# Reading a minibinder's interface with a TACK group nucleotidyl transferase domain

The target was a polymerase nucleotidyl transferase domain-containing protein from the TACK group, possibly just one domain of it: MSQPGIPTHGHLYLHTSTIAGMMKMLWESRWRLLSLLREKLKEILNGTSAWDLAEPLKSFLKSLIEELKPLKIIISASLAKRRFVRGLSDIDILIVVDHDVPRDKRFMLTSLDDVDVEVTVVSKKELEKALEESRGFYVEAIKYGAVILAPNTPAG

The starting design was a 65-residue minibinder: MLEIKLEFEERKNKKRPKFYIPVYVVAENGDEYIVDVNYPEYNIRDPRFRRRIIEFVEKRRFRLE

Backbone model:
């Protein structure tokens, strides 16, 4: 009986038990991740032309977190890769929630100072489907984006 | 086959302007997407603004069913 935890047979032990455990622990650790929000934003913004947006972005994200209670928030593209160009670059925010998203709450276009902000809200289920379909926006957000709020997975 | 049109209507309501203005984007197959827009100098009649909203939806929409 050598390796019950390492079968690569497509065994469900990794996906089923881990996903369920993460979902139940999200609400308990959410406020701890919120306290780290300021540190994450400083890490992303320091040394960029968007450093002055740290406070407005923090306030905007805090209001979204309070309203939506998301599982994950990803800031994508040029900001995450430190290629942000003031006046040319947008801030893209992908918000992942654990409930159905009404169609009138899914898409938002707004601004912080002179920078356009684009918000997309999807459920975890919708995100998984979009990734299965290789939808470019979602693939790039996951691959290159900066995760500023996410659940922790306990060590098993 | 994906023909997206913007619908807008002059608001005659005397209440305060809403924080966000809903913009409806309709695909040829009847799928409808709603984008809440909050820009200080919003102009739905501007072709560049309309194109931006269409591209925003096209990049983010996906088949749910």
């Amino acid at each position: 009986m050598s390796q019950p935890g390492i079968p690569t047979h497509g065994h469900l032990y990794l996906h089923t038990s881990t996903i369920a455990g993460m979902m139940k622990m999200l609400w308990e650790s959410r406020w701890r991740l919120l306290s780290l929000l300021r540190e994450k934003l400083k890490e992303i913004l320091n040394g960029t032309s968007a450093w002055d947006l740290a406070e407005p972005l923090k306030s905007f994200l805090k209001s979204l977190i309070e309203e939506l209670k998301p599982l994950k928030i990803i800031i994508s593209a040029s900001l995450a890769k430190r290629r942000f160009v003031r006046g040319l670059s947008d801030i893209d925010i992908l918000i992942v929630v654990d409930h159905d998203v009404p169609r009138d709450k899914r898409f938002m276009l707004t601004s912080l100072d002179d920078v356009d902000v684009e918000v997309t809200v999807v459920s975890k289920k919708e995100l998984e489907k979009a990734l299965e379909e290789s939808r470019g926006f979602y693939v790039e957000a996951i691959k290159y984006g900066a995760v500023i709020l996410a659940p922790n997975t306990p060590a098993g | 086959m994906l023909e997206i049109k913007l619908e807008f209507e002059e608001r005659k309501n005397k209440k305060r302007p809403k924080f966000y203005i809903p913009v409806y984007v309709v695909a040829e197959n009847g799928d409808e997407y709603i984008v809440d827009v909050n820009y200080p100098e919003y102009n739905i009649r501007d072709p560049r603004f309309r194109r931006r909203i269409i591209e925003f939806v096209e990049k983010r929409r996906f088949r749910l069913e």

The site centered on a target strand running from F107 to S111. Beside it lay the acidic residues D90, D92, D116 and E118, with R103 on one flank and the stretch from E133 to V139 on the other. The binder paired its third strand with the target strand and laid its second helix alongside.

All structures and binding effects here were computed, and only experiments could confirm them. A script chose the mutations, building each variant on the running best.

## The binder's third strand and second helix

F56G was predicted to leave a far weaker binder. From the second helix, F56 had rested against target F107, L109 and E118. Glycine kept no lasting contact, and the binder docked differently. Losing the ring probably emptied a greasy patch, and glycine also tends to loosen helices. The starting design remained the running best.

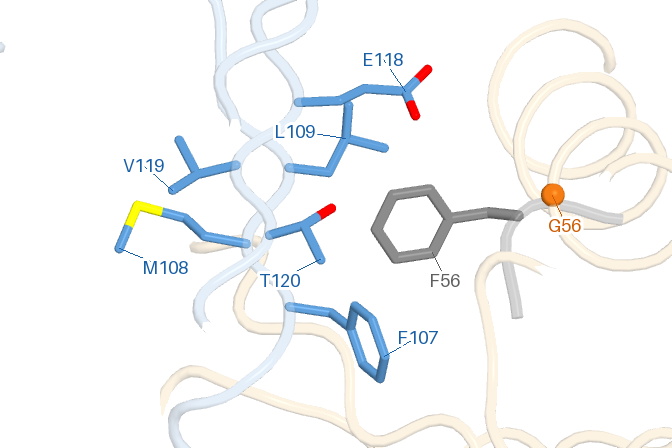
F56G near target F107, L109 and E118, with the old side chain in gray, the new one in orange and target residues in blue. Dashes in these pictures mark polar contacts in a single prediction; some don't hold up in repeat predictions, and the text doesn't count them.

Together, D36I, I53V and E58V strongly disfavored binding in the model. D36 had made backbone hydrogen bonds with target F107 and L109, while I53 only grazed L109 and E58 grazed R135. The variant had no reliable docked position. Isoleucine can make the same backbone bonds, so the contacts did not explain the drop, and no one mutation could be blamed.

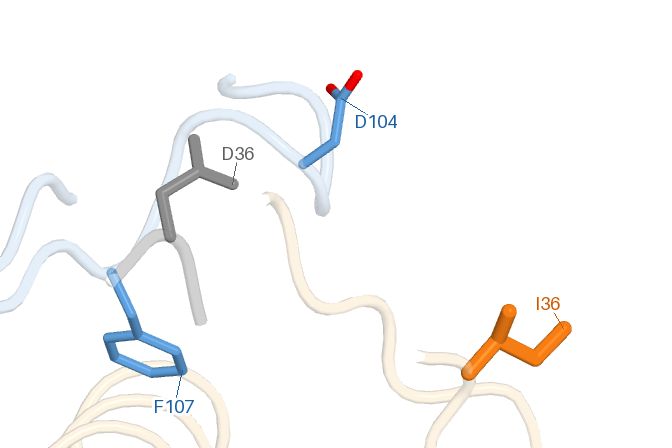
D36I overlaid on the earlier pose, beside target D104 and F107.

With V37F, K59V and R61E, predicted affinity sank far below the running best. V37 had brushed target L109, K59 had brushed F137, and R61 had a backbone hydrogen bond with R135. No convincing complex emerged. A bulky ring may have crowded the strand, or the loss of positive charge may have been costly near an acidic surface.

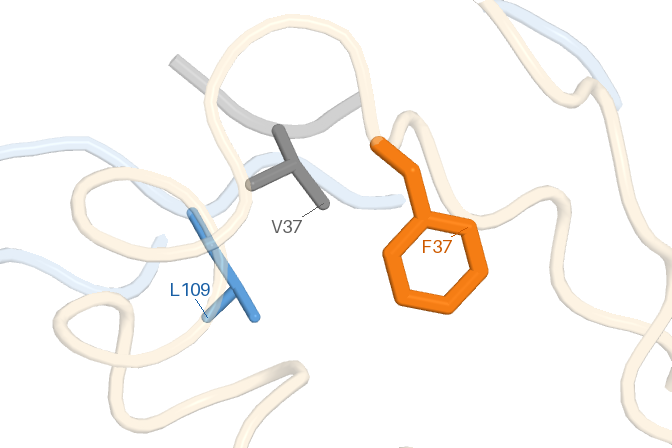
V37F overlaid on the earlier pose, next to target L109.

## The loop and helix facing target D116

Modeling suggested that Y39R cost the binder much of its affinity. Y39, in the loop after the third strand, had lain across target L109, T110, S111 and D116. With arginine there, the binder could not be placed with confidence. A positive charge might seem to suit D116, but the tyrosine's broad, flat ring apparently mattered more.

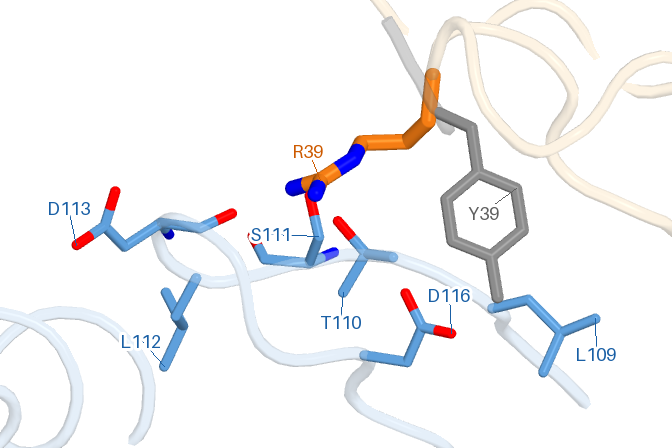
Y39R overlaid on the earlier pose, near target L109, T110, S111 and D116.

The combination of D36N, F56I and E65D was predicted to be highly unfavorable. D36 had paired with the target strand and F56 had covered F107 and L109, while E65 at the binder's tip had no regular partner. The docking became uncertain. Trading the ring for a smaller, branched side chain was a plausible cause, though it was not tested separately.

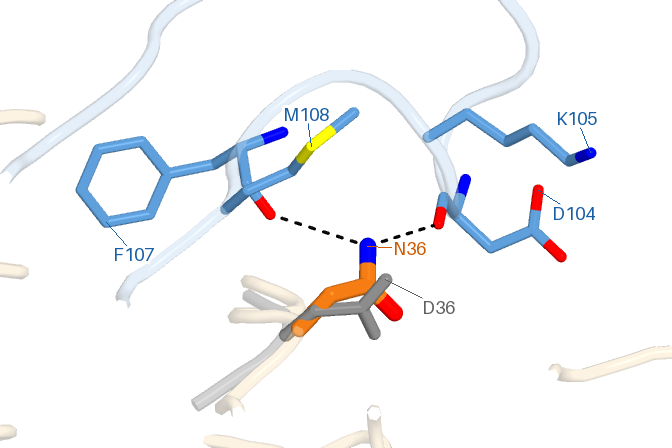
D36N beside target D104, K105, F107 and M108.

With E41K, R52K and V57I, the binder was predicted to hold the target more tightly. In the loop, K41 lightly touched target S111, where E41 had made no stable contact. In the helix, K52 kept the arginine's salt bridges to D90, D116 and E118 and also leaned on L109. The slightly larger I57 reached F107, which V57 had not.

Nearby, binder Y20 settled against target T110, V35 met M108, and N38 gained a hydrogen bond to T110. Binder Y33 left F107, and V35 and Y39 left L109. Extra hydrophobic packing and less negative charge could both have helped, but the credit belonged to the set. All three mutations were carried forward in the new running best.

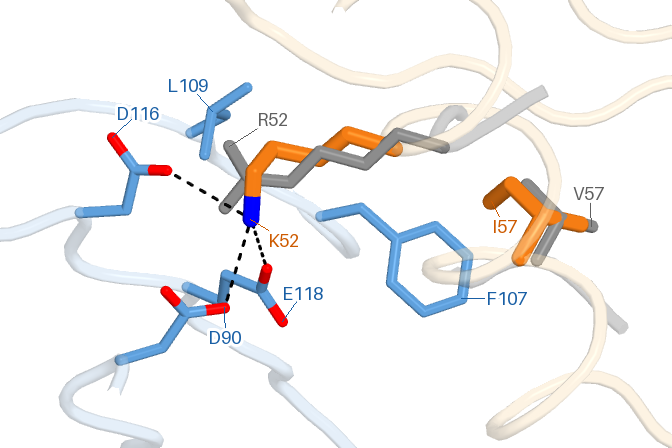
R52K and V57I with target D90, F107, L109, D116 and E118.

## Around the rim of the interface

K15H left what was predicted to be an equally good binder. K15 sat in a loop with no persistent target contact. Histidine rested on target E67, and binder F62 picked up K129, but these peripheral contacts seemed to add little. The mutation was not kept.

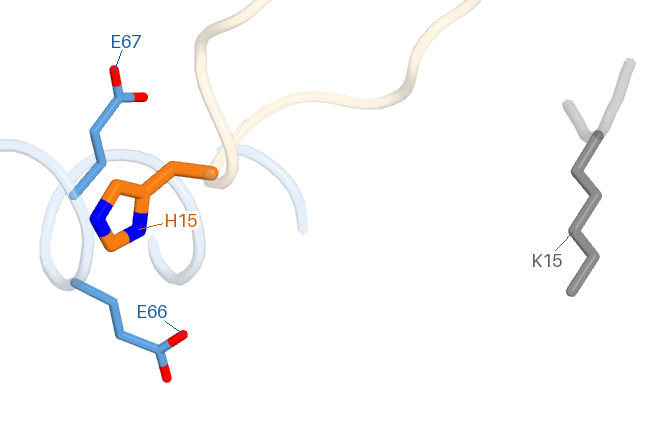
K15H near target E66 and E67, with the old binder overlaid on the new pose.

F49V, in the second helix, favored binding in the model. F49 had only skimmed target L109, and valine made no consistent contact at all. Elsewhere, binder Y33 returned to target F107, while R60 stopped packing against T120. The contacts offered no clear explanation, though shedding a little-used ring may have let its neighbors settle. This variant became the running best.

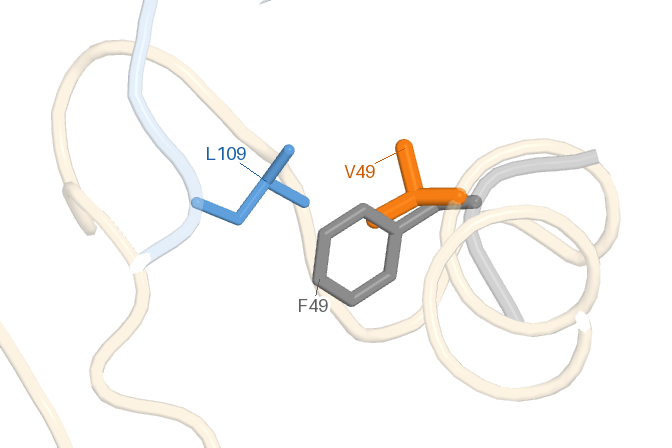
F49V beside target L109.

The computed affinity of the N13S, K15H and Y42H variant fell far below the running best, and its placement was unreliable. Neither N13 nor K15 had a steady partner. Y42, however, by now lay against target L109, T110 and D116, hydrogen bonding to D116 and the T110 backbone. Histidine is shorter and lacks the hydroxyl, making Y42H the likeliest culprit, although it was not isolated.

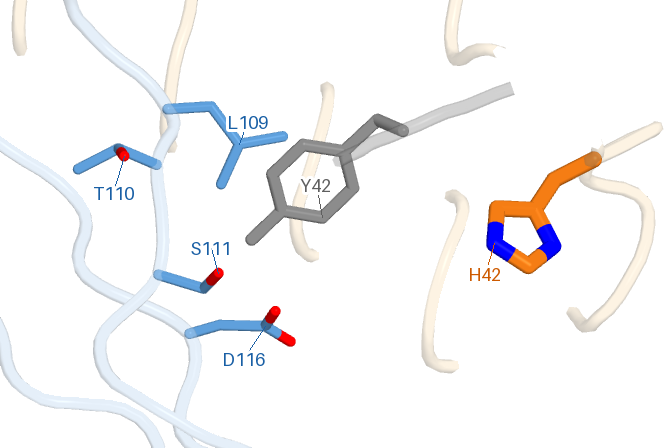
Y42H overlaid on the earlier pose, near target L109, T110, S111 and D116.

Modeling suggested that the binder retained its affinity upon K15H alone, now on the F49V background. Neither lysine nor histidine engaged the target this time. That fit a position outside the working interface and made K15H an unlikely cause of the preceding drop. K15 stayed.

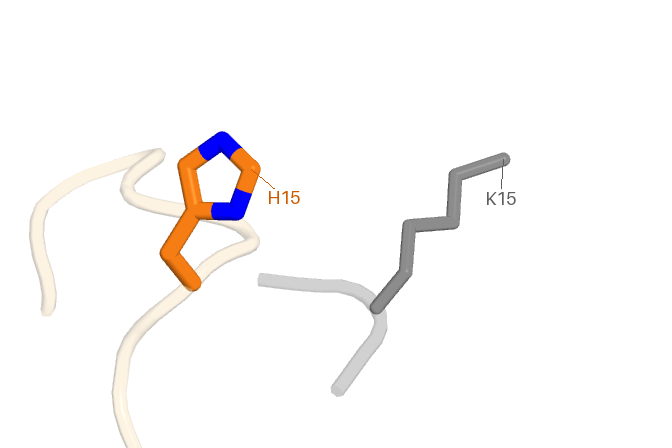
K15H with the old binder overlaid on the new pose and no target residue close enough to draw.

## The binder's lysines and tail

K52A was predicted to be very unfavorable for binding. In the running best, K52 formed salt bridges with target D90 and D116 and lay along L109. Alanine offered neither charge nor reach, and no dependable pose was found. Since arginine and lysine had both bridged to these acids, the position appeared to need a long, positive side chain.

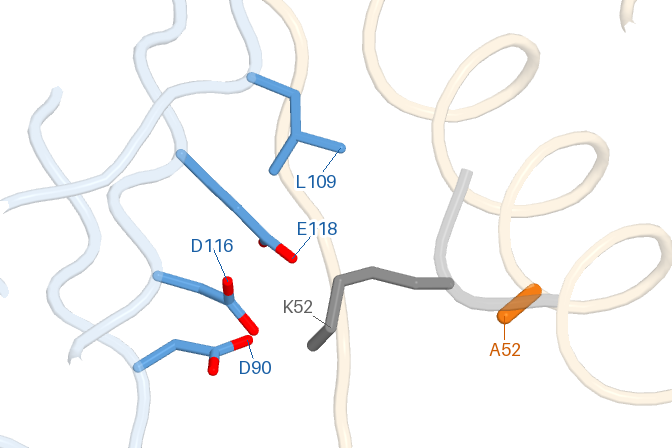
K52A overlaid on the earlier pose, facing target D90, L109, D116 and E118.

With K41A, the binder was expected to hold the target far more loosely. K41 by now donated a hydrogen bond to target S111, which alanine could not do, and the docking became doubtful. Yet the starting design had docked with glutamate here and no such bond. Lysine's value may therefore have depended on the mutations around it.

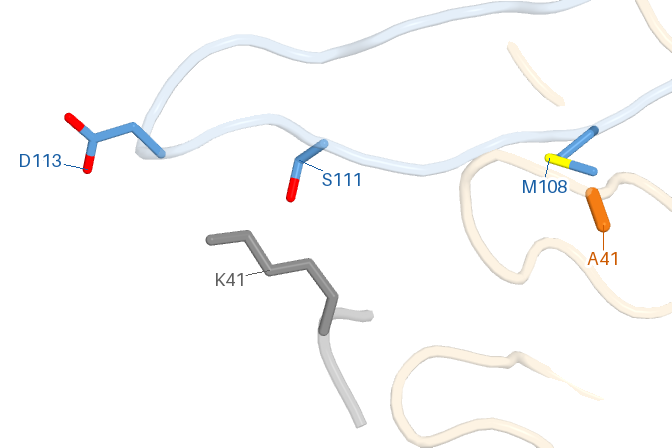
K41A overlaid on the earlier pose, near target M108, S111 and D113.

L64E left a much weaker binder in the prediction. In the binder's tail, L64 had come to pair its backbone with target S134 and rest its side chain on G136 and V139. The glutamate variant found no clear seat. Putting a charge on that nonpolar patch probably cost both the packing and the backbone pairing it supported.

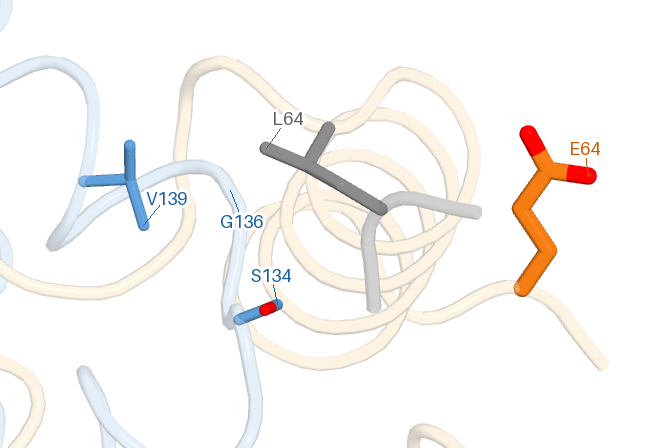
L64E overlaid on the earlier pose, beside target S134, G136 and V139.

## Across the helix and paired strands

Y42P, K59R and R60W together were computed to disfavor binding heavily, leaving no trustworthy pose. K59 had formed a salt bridge with target D92. R60 had bridged D92 and E118, hydrogen bonded to T120, and nestled against F107, F137 and Y138. Arginine preserved the charge at 59, but tryptophan could not replace R60's salt bridges, and proline removed Y42's ring and hydroxyl. Either loss might have been enough.

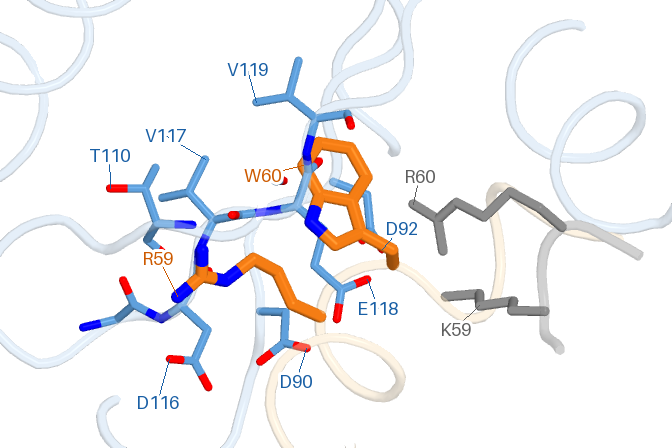
R60W and K59R overlaid on the earlier pose, near target D90, D92, D116 and E118.

With I34P, N38G and F56L, predicted affinity dropped well below the running best, and the complex was poorly defined. I34 had rested on target R103 and D104. N38 had paired with the L109 backbone and hydrogen bonded to T110, while F56 covered F107, M108, L109 and E118. Proline and glycine both tend to destabilize strands, so the result said little about leucine at 56 by itself.

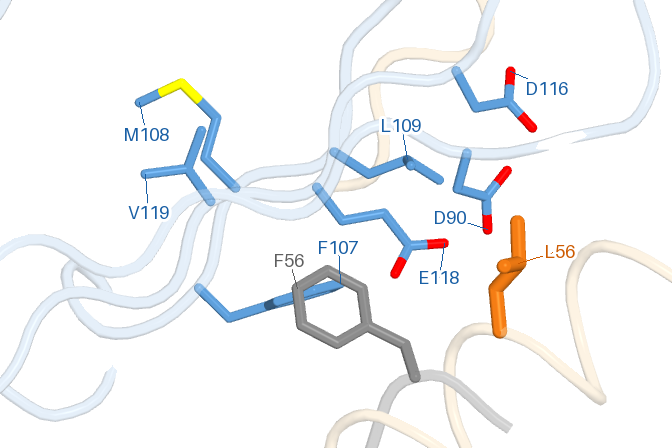
F56L among target F107, M108, L109 and E118.

Modeling suggested a large loss of affinity upon Y20F, F56Y and F62S, with no settled binding position. Y20 had touched target M108 and T110, making a hydrogen bond to T110 that phenylalanine could not supply. F56Y added a hydroxyl to the packed center. F62 had paired its backbone with G136, which serine could in principle still do. These effects could not be separated.

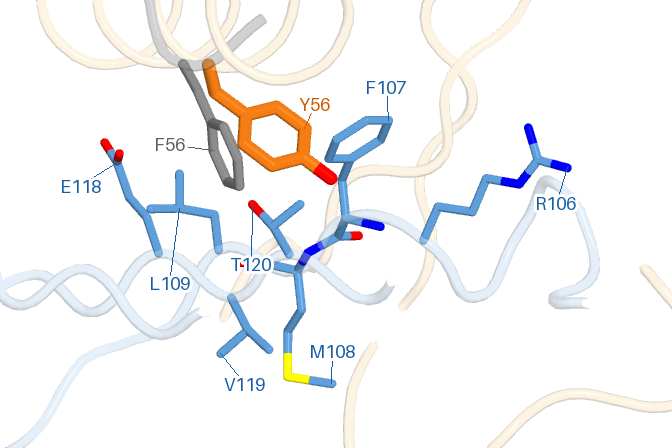
F56Y overlaid on the earlier pose, near target F107, M108, L109 and E118.

E32Y was predicted to be strongly unfavorable. At the start of the third strand, E32 had formed a salt bridge with target R103. Neutral tyrosine could not replace it, and the model no longer docked the binder convincingly. That charge pair probably helped pin down one end of the strand.

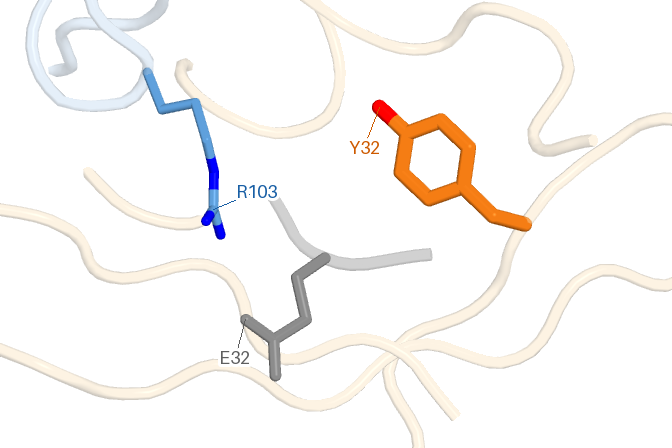
E32Y overlaid on the earlier pose, beside target R103.

## What this target wants from a binder

The best design overall carried E41K, F49V, R52K and V57I. It was predicted to bind far better than the starting design, with a confidently modeled interface: MLEIKLEFEERKNKKRPKFYIPVYVVAENGDEYIVDVNYPKYNIRDPRVRRKIIEFIEKRRFRLE

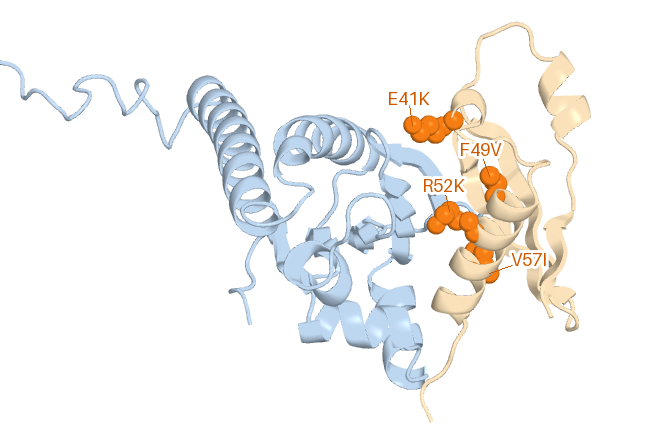
The final complex, with the target in pale blue, the binder in pale orange and side chains that differ from the start as orange spheres.

The predictions favored a binder strand paired with target F107 and L109 through the backbones of D36 and N38, with hydrophobic side chains packed alongside. Phenylalanine at binder position 56 was central, joined by I57, while a small valine was preferred to a ring at 49.

Around that core, the models favored matched charges: long, positive side chains at binder positions 52, 59 and 60 for the target's acidic cluster, and glutamate at 32 for R103. They also favored tyrosine at 39, lysine at 41 near target S111, and nonpolar leucine at 64 against V139. Tyrosines at 20 and 42 supplied hydrogen bonds around T110, although they, like K59 and R60, were changed only in combinations. Position 15 accepted lysine or histidine equally.

The predictions argued against stripping the ring from 56, neutralizing 32 or 52, trimming 41 to alanine, or placing arginine at 39 or glutamate at 64. Proline and glycine in the pairing strand looked risky too, on less direct evidence.